Mutating a nanobody against a DUF1667 protein

The target is a DUF1667 domain-containing protein from a Clostridiaceae bacterium.

Target sequence: MKKRIICTVCPQGCEITATFEGDKIVEFTGYGCPRGVEFARTEFTNPLRILSTSVKVEGGCYPLVSVRSDRGIPRSDLMDCMDIIRQVSVKVGTKRGSVVIEHILGSEANVITTADAK

Starting nanobody, numbered sequentially along the chain: QVQLQESGGGLVQAGGSLRLSCTASGRTRGIRISGWFRQAPGKEREFVATVDLYSGSTDYADSVKGRFTISRDNAKNTVYLQMNSLKPEDTAVYYCAASPIGSLRDEDKYNYWGQGTQVTVSS

The predicted pose of the binder on its target:
């Protein structure tokens, strides 16, 4: 079985083909560099996604402020991340770009504010 | 939804040792920091020790440093507090606590608490 994806690592946009035997990837073709192989393996097994949501604000005029992850989070982990974010709050006056949660789920991803908490 | 259960408290003579355990159940994957606080009669609850379950870093109150050791068994979702060279001043209710965010001595940052276990150190 073969699946295809467009590599987004660089502007070339290589079309990478992965060959599967059952659930196992046995071959990659069409890549222009080793980074393309790493990208394709991730996307076909456990794709990374930027998490974007809101966190509670204490003492402000608004109940929520927007947040996002500063790097991709495995799709399989997104619901667990949401459960953690629901338990956390920030104080009014927290500036845009502040780290709300370091290394969420023990990952390399941080959750940061994308607006000032008012 | 995390539930914390302490065990191992009791009565011990000064200079003795006890090991407290805190077992977490429920959605434990979201816990980042686990630690211990204590409250002596007539006093405010105070920080004792923490372990960051991701980095392995530990932190201790000055009053217990060198005598208490915090550790974790990931397979059992359990955190231990080994208390050696116990003093009458260590007499308190010891509380296990857990948080989804980074290392903190501030009890207000802990989302989950156990019911407490009594430690009594006699002279």
């Amino acid at each position: 079985m073969k699946k295809r994806i467009i590599c987004t690592v660089c502007p070339q946009g290589c079309e990478i083909t992965a060959t599967f035997e059952g659930d196992k990837i046995v071959e990659f073709t069409g890549y222009g560099c080793p980074r393309g192989v790493e990208f394709a393996r991730t996307e076909f097994t456990n794709p990374l996604r930027i998490l974007s949501t809101s966190v509670k604000v204490e003492g402000g005029c608004y109940p929520l402020v927007s947040v996002r992850s500063d790097r991709g989070i495995p799709r399989s982990d997104l619901m667990d991340c949401m459960d953690i974010i629901r338990q956390v709050s920030v104080k009014v006056g927290t500036k845009r770009g502040s780290v709300v949660i370091e290394h969420i789920l023990g990952s390399e991803a941080n959750v940061i504010t994308t607006a000032d908490a008012k | 939804q995390v539930q914390l259960q302490e065990s191992g408290g009791g009565l011990v003579q000064a200079g003795g040792s006890l090991r407290l355990s805190c077992t977490a159940s429920g959605r434990t994957r979201g816990i980042r920091i686990s630690g211990w606080f204590r409250q002596a009669p007539g006093k405010e609850r105070e920080f004792v020790a923490t372990v960051d379950l991701y980095s392995g870093s530990t932190d201790y109150a000055d009053s217990v440093k060198g005598r208490f050791t915090i550790s974790r068994d990931n397979a059992k979702n359990t955190v231990y507090l080994q208390m050696n060279s116990l003093k009458p001043e260590d007499t308190a209710v010891y509380y296990c606590a857990a948080s989804p965010i980074g290392s903190l001595r501030d009890e207000d940052k802990y989302n989950y608490w156990g019911q407490g276990t009594q430690v009594t150190v006699s002279s």

Every structure and effect described here is a computed prediction, and nothing rests on measurement.

Q: The binder's R29 forms salt bridges with target D77 and D80, its R32 hydrogen-bonds to the backbone of target E102, and its Y112 lies against target Q87 and hydrogen-bonds to it. What does R29N+R32K+Y112E do?

A: Computed binding goes down, and the starting design remains the baseline. The variant cannot be placed reliably on the target, so its contacts are unknown. Removing a positive charge and adding a negative one probably suits this acidic surface poorly.

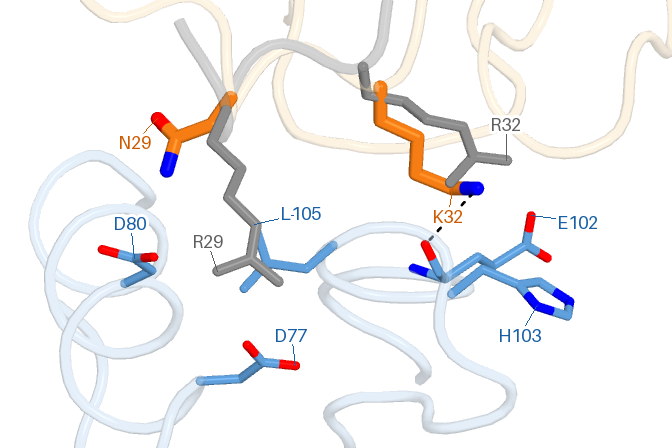
R29N and R32K are shown near target D77, D80 and E102, with old side chains in gray, new ones in orange and target residues in blue. Throughout, dashed lines are the polar contacts of just the one model drawn; the description keeps to bonds found in a majority of the models.

Q: Besides the backbone bond from R32, the binder has I101 resting on target V88, while its L104 makes no lasting contact. How does R32E+I101L+L104M fare?

A: Predicted affinity is lower than the baseline's. No dependable pose emerges. The charge reversal may bring repulsion from target E102, but its effect cannot be separated from the other mutations.

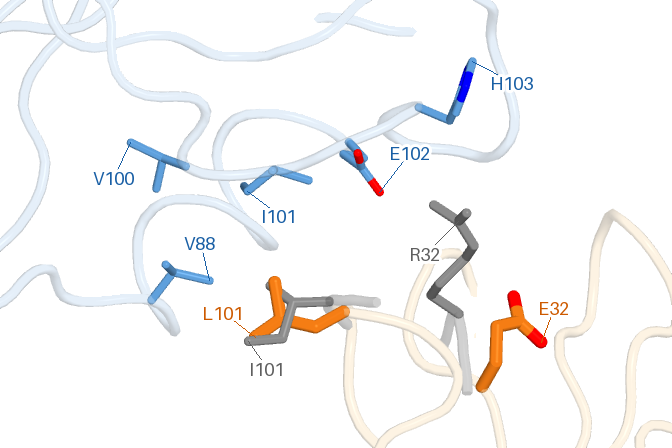
I101L and R32E are laid onto the earlier design's pose, near target V88, V100 and E102.

Q: With the binder's I101 on target V88 and its Y112 on target Q87, what follows from I101F+Y112Q?

A: The predicted effect is negative, and the baseline stands. The binding geometry is uncertain. Phenylalanine may be an awkward fit, or glutamine may be a poor substitute for the tyrosine ring.

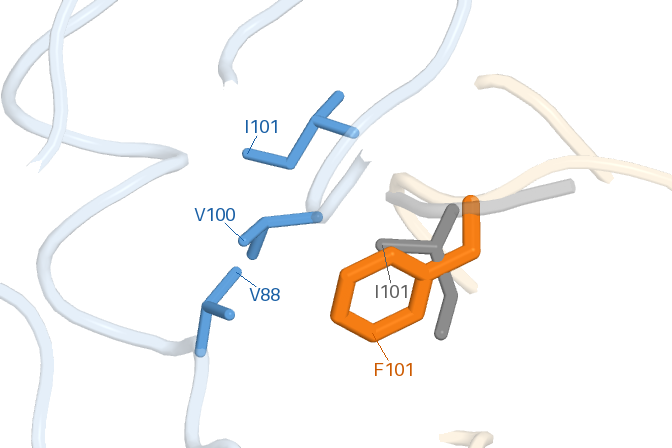
I101F is shown with target V88, V100 and I101.

Q: In the binder's CDR3 loop, S99 and S103 have no stable partners, and I101 meets target V88. What about S99G+I101V+S103N?

A: Computed binding is about the same, so the baseline is kept. The binder's G99 and N103 still lack partners, its shorter V101 only grazes target V88 and I101, and its P100 loses contact with target I84. These particular contacts may contribute little, unless the other mutations compensate.

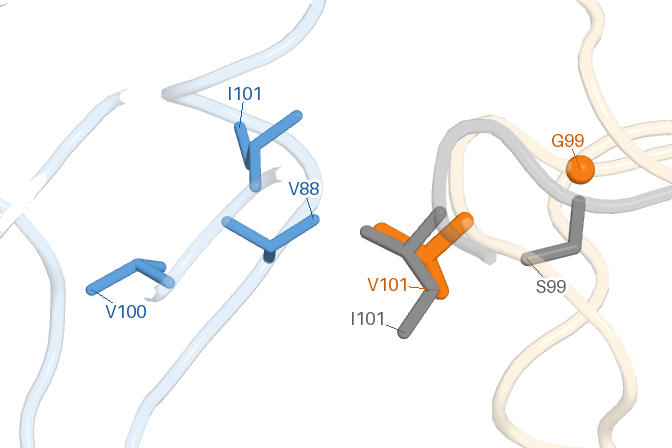
I101V and S99G appear with target V88, V100 and I101.

Q: The binder's G30, in CDR1, only brushes target I84 and L105. What happens with G30F?

A: Computed binding goes up, and this variant becomes the baseline. The ring lies across D80, D83 and I84 on a target helix and reaches target L105 in a nearby loop. The binder's R32 also gains a salt bridge with target E102. The gain belongs to this single mutation, probably because phenylalanine covers partly hydrophobic surface that glycine leaves open.

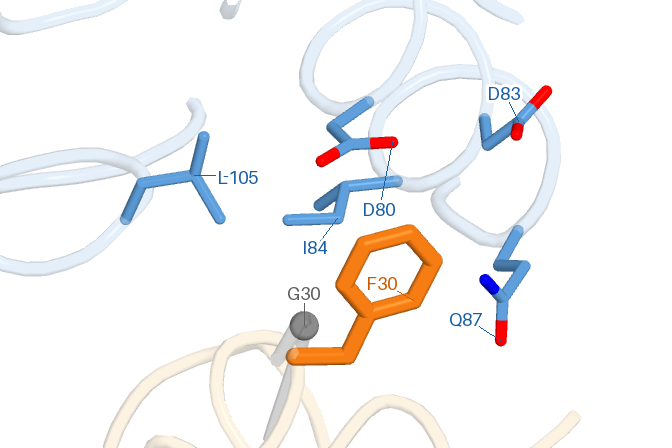
G30F is shown with target D80, D83, I84 and L105.

Q: The binder's F30 now covers target D80, D83, I84 and L105. What does F30V do?

A: Predicted affinity is lower, so F30 stays. Valine reaches only target D80 and I84. The binder's R29 loses target L105, its R32 loses the salt bridge, and its Y54 trades target H103 for L105. Being hydrophobic seems insufficient here without the breadth to span the patch.

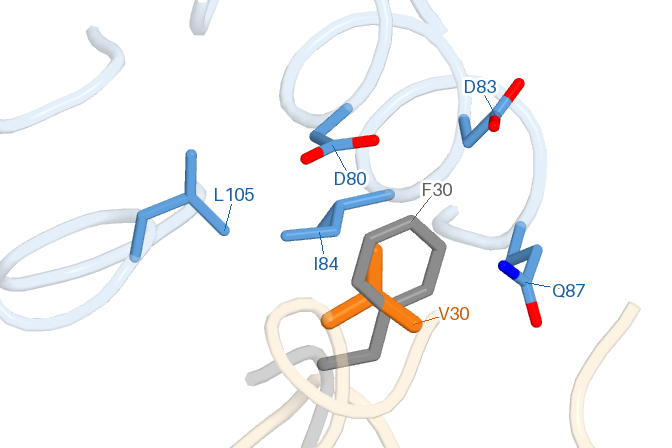
F30V appears beside target D80, D83, I84 and L105.

Q: In the baseline, binder R27 pairs with target D80 and D83, binder F30 lies on the helix, and binder L104 has no regular partner. What comes of R27K+F30W+L104Y?

A: The predicted effect is positive, and all three mutations enter the baseline. K27 keeps a salt bridge with target D80 alone, and Y104 remains without a partner. W30 covers target D80, D83, I84 and Q87, giving up L105, and hydrogen-bonds to D80. Tryptophan's wider ring and NH donor make it the likeliest contributor, though no variant isolates it.

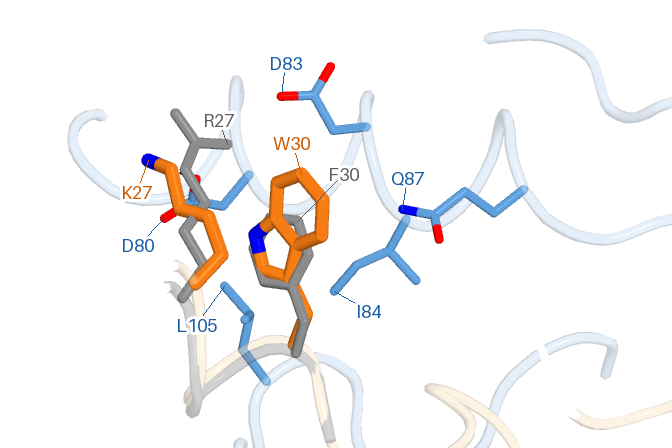
F30W and R27K are shown with target D80, D83, I84 and Q87.

Q: The binder's W30 spans the helix, its Y54 in CDR2 leans on target H103 and G106, and its I101 meets target V88. How does W30L+Y54N+I101R compare?

A: Computed binding goes down sharply, leaving the baseline in place. L30 loses the hydrogen bond to target D80 and the contact with Q87, and N54 only skims target G106. R101 keeps target V88 and bonds to the backbone of S89, while binder K27 and R29 gain salt bridges with target D83 and D80, respectively. These polar gains apparently cannot make up for two lost aromatic rings.

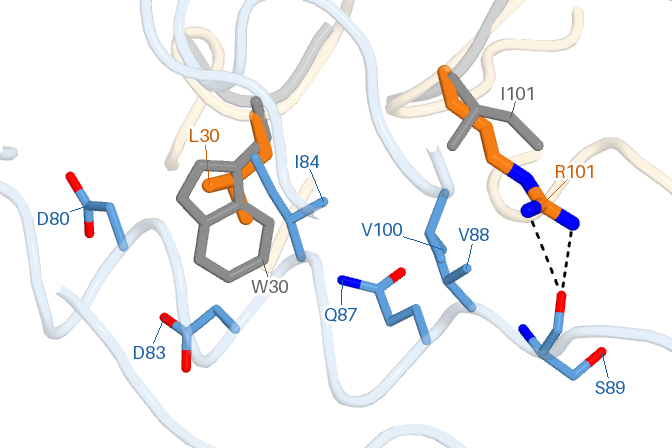
W30L and I101R appear with target D80, I84, Q87, V88 and S89.

Q: Binder R29 pairs with target D77 and touches L105, binder Y54 rests on target H103 and G106, and binder N111 bonds to the backbone of target Q87. What is the effect of R29Y+Y54N+N111D?

A: Predicted affinity is far lower, and the variant is dropped. Without a trustworthy pose, contacts cannot explain the result. The shift toward negative charge and the loss of the Y54 ring are both plausible causes.

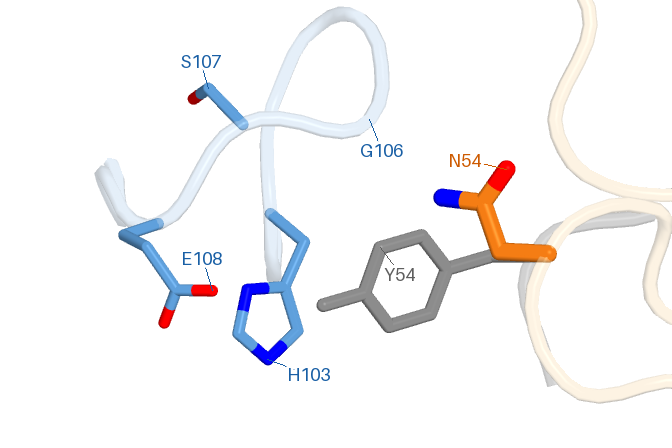
Y54N is laid onto the earlier design's pose, beside target H103, G106, S107 and E108.

Q: The binder's S55 makes no persistent contact, and its P100 sits against target I84. What does S55Y+P100V bring?

A: Predicted affinity is higher, and the pair joins the baseline. Y55 hydrogen-bonds to target E102 and H103 and lies against E102, while the binder's V100 touches target Q87 as well as I84. Tyrosine's longer reach and valine's added packing could each help, and their shares are unknown.

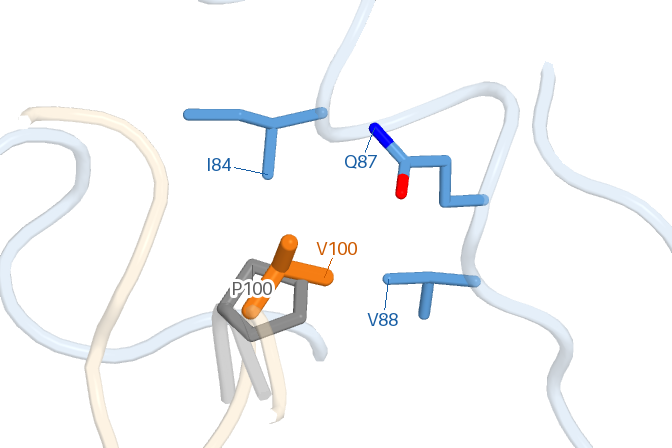
P100V is shown with target I84, Q87 and V88.

Q: Binder K27 forms a salt bridge with target D80, and binder Y112 holds target Q87 through packing and a hydrogen bond. Where does K27R+Y112V lead?

A: The predicted effect is strongly negative, so neither mutation is kept. R27 preserves the salt bridge, but V112 has no stable contact. The binder's W30 and N111 also lose their hold on target Q87, although its R29 and W30 gain contacts with target L105. Since arginine still pairs with the aspartate, the missing tyrosine is the likelier cause.

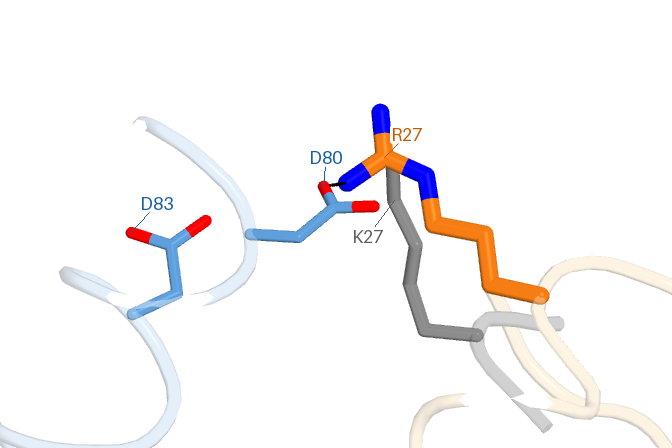
K27R appears with target D80 and D83.

Q: The binder's V100 touches target I84 and Q87, and its Y112 engages that same glutamine. What happens with V100R+Y112L?

A: Computed binding falls far below the baseline. The modelled placement is too uncertain to read contacts from. Arginine may crowd the helix, and leucine's side chain cannot supply tyrosine's hydrogen bond.

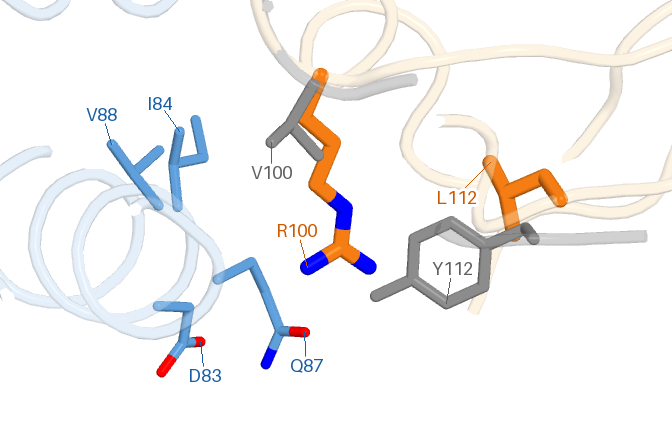
V100R and Y112L are shown near target D83, I84, Q87 and V88.

Q: With binder R29 on target D77 and L105, and binder Y112 on target Q87, how does R29I+Y112S fare?

A: Predicted affinity is much lower, and the baseline holds. I29 still touches target L105 but cannot form the salt bridge, and S112 makes no lasting contact. Either loss could matter.

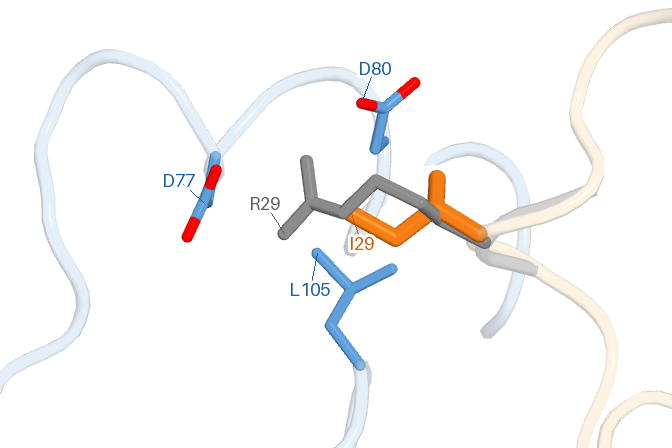
R29I appears with target D77, D80 and L105.

Q: What does Y112L do alone, replacing the binder's tyrosine that rests on and bonds to target Q87?

A: Computed binding goes down steeply, so Y112 stays. Leucine finds no steady partner, and the binder's N111 shifts its hydrogen bond from the backbone of target Q87 to the side chain. This isolates position 112 and suggests that hydrophobic bulk cannot replace a ring bearing a hydroxyl. It also fits the declines in the variants carrying glutamate, glutamine, valine or serine there.

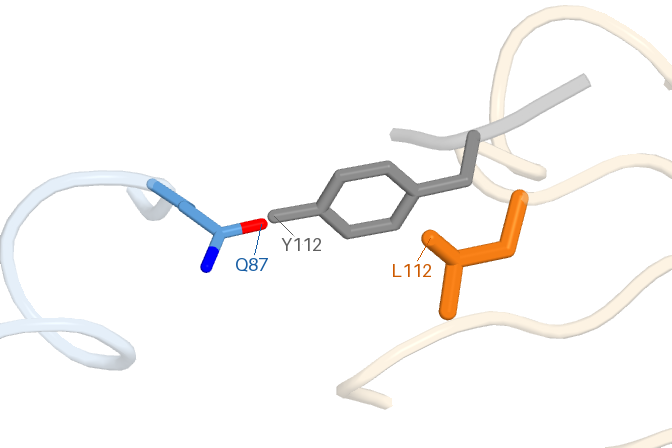
Y112L is shown beside target Q87.

Q: The binder's I101 now touches V88 and I101 of the target. What follows from I101K?

A: The predicted effect is roughly neutral, and the baseline keeps isoleucine. Lysine lies along target V88 and V100 and hydrogen-bonds to the backbone of target S89. Its carbon chain plausibly stands in for isoleucine while its charged tip finds a polar partner, making an even trade.

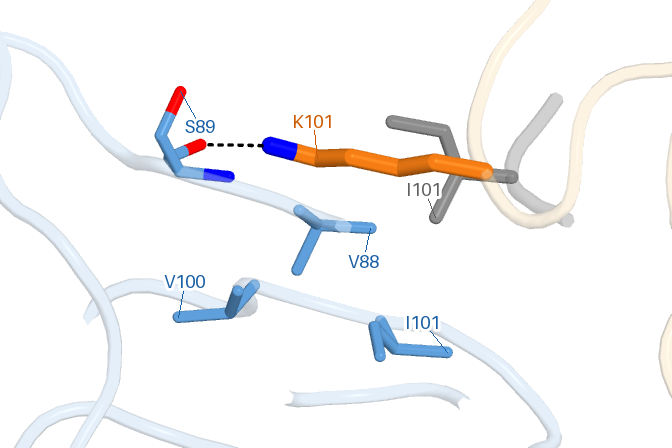
I101K appears with target V88, S89, V100 and I101.

Q: Binder Y54 meets target H103 and G106, binder V100 meets target I84 and Q87, and binder K109 just grazes target E58. What about Y54R+V100Q+K109A?

A: The predicted effect is large and negative, and the baseline is unchanged. No reliable pose is available to explain it. Every variant that replaces Y54 does much worse, which hints that its ring matters, but each also carries other mutations.

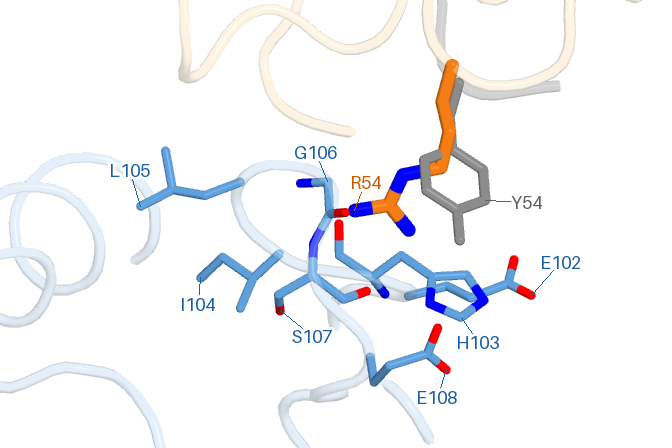
Y54R is laid onto the earlier design's pose, near target E102, H103, G106 and E108.

Q: The binder's K27 pairs with target D80. What does K27L do?

A: Predicted affinity is far lower, so lysine is retained. Leucine makes no stable contact. The binder also loses the hydrogen bond from W30 to target D80, the bond from N111 to the backbone of target Q87, and the packing of Y112 against that glutamine. The salt bridge therefore seems to help seat both CDR1 and CDR3 on the helix.

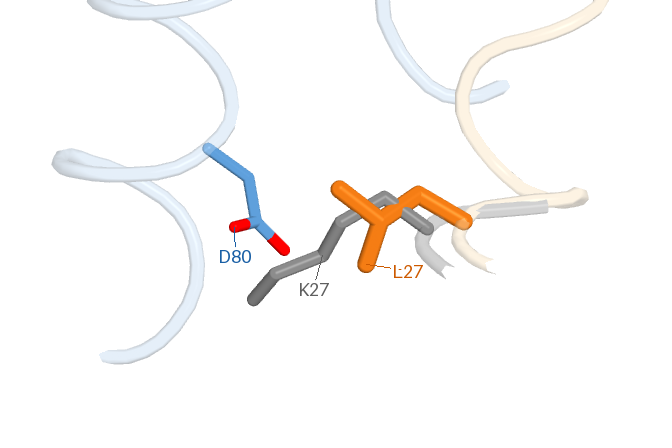
K27L is shown beside target D80.

The best design overall carries R27K+G30W+S55Y+P100V+L104Y. Its predicted affinity is far higher than that of the starting design, and its interface is modelled with moderate confidence.

Final sequence: QVQLQESGGGLVQAGGSLRLSCTASGKTRWIRISGWFRQAPGKEREFVATVDLYYGSTDYADSVKGRFTISRDNAKNTVYLQMNSLKPEDTAVYYCAASVIGSYRDEDKYNYWGQGTQVTVSS

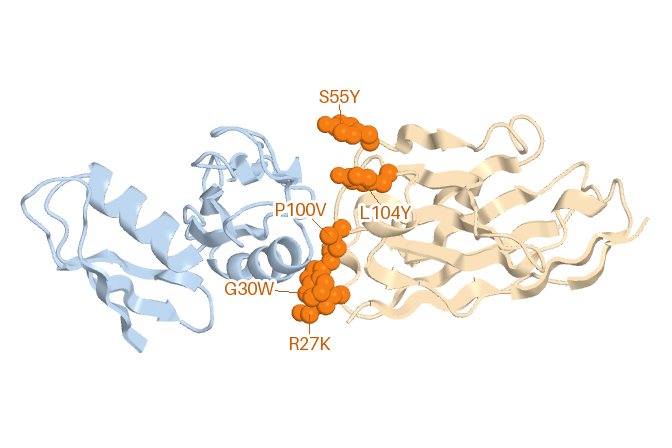
The whole final complex is shown with the target in pale blue, the binder in pale orange and the side chains that differ from the start as orange spheres.

The predictions favor a binder that meets the target's acidic helix with positive charges and aromatic rings. Single mutations give the clearest evidence at three binder positions: a positive side chain at 27 for target D80, a large aromatic at 30 across target D80, D83 and I84, and tyrosine at 112 for target Q87.

With less certainty, because these positions change only in combination, the predictions favor binder R29 at target D77 and binder R32 at target E102. The same goes for tyrosines at binder positions 54 and 55 along target E102, H103 and G106, valine at binder position 100 on target I84 and Q87, and binder N111 at the backbone of that glutamine. Binder position 101 appears more tolerant, accepting lysine with little change in computed binding.

The changes to avoid, on these predictions, are removing the charge at binder position 27, shrinking the side chain at 30 and replacing the tyrosine at 112. Giving up the binder's Y54 or adding acidic residues to its binding face also looks unfavorable.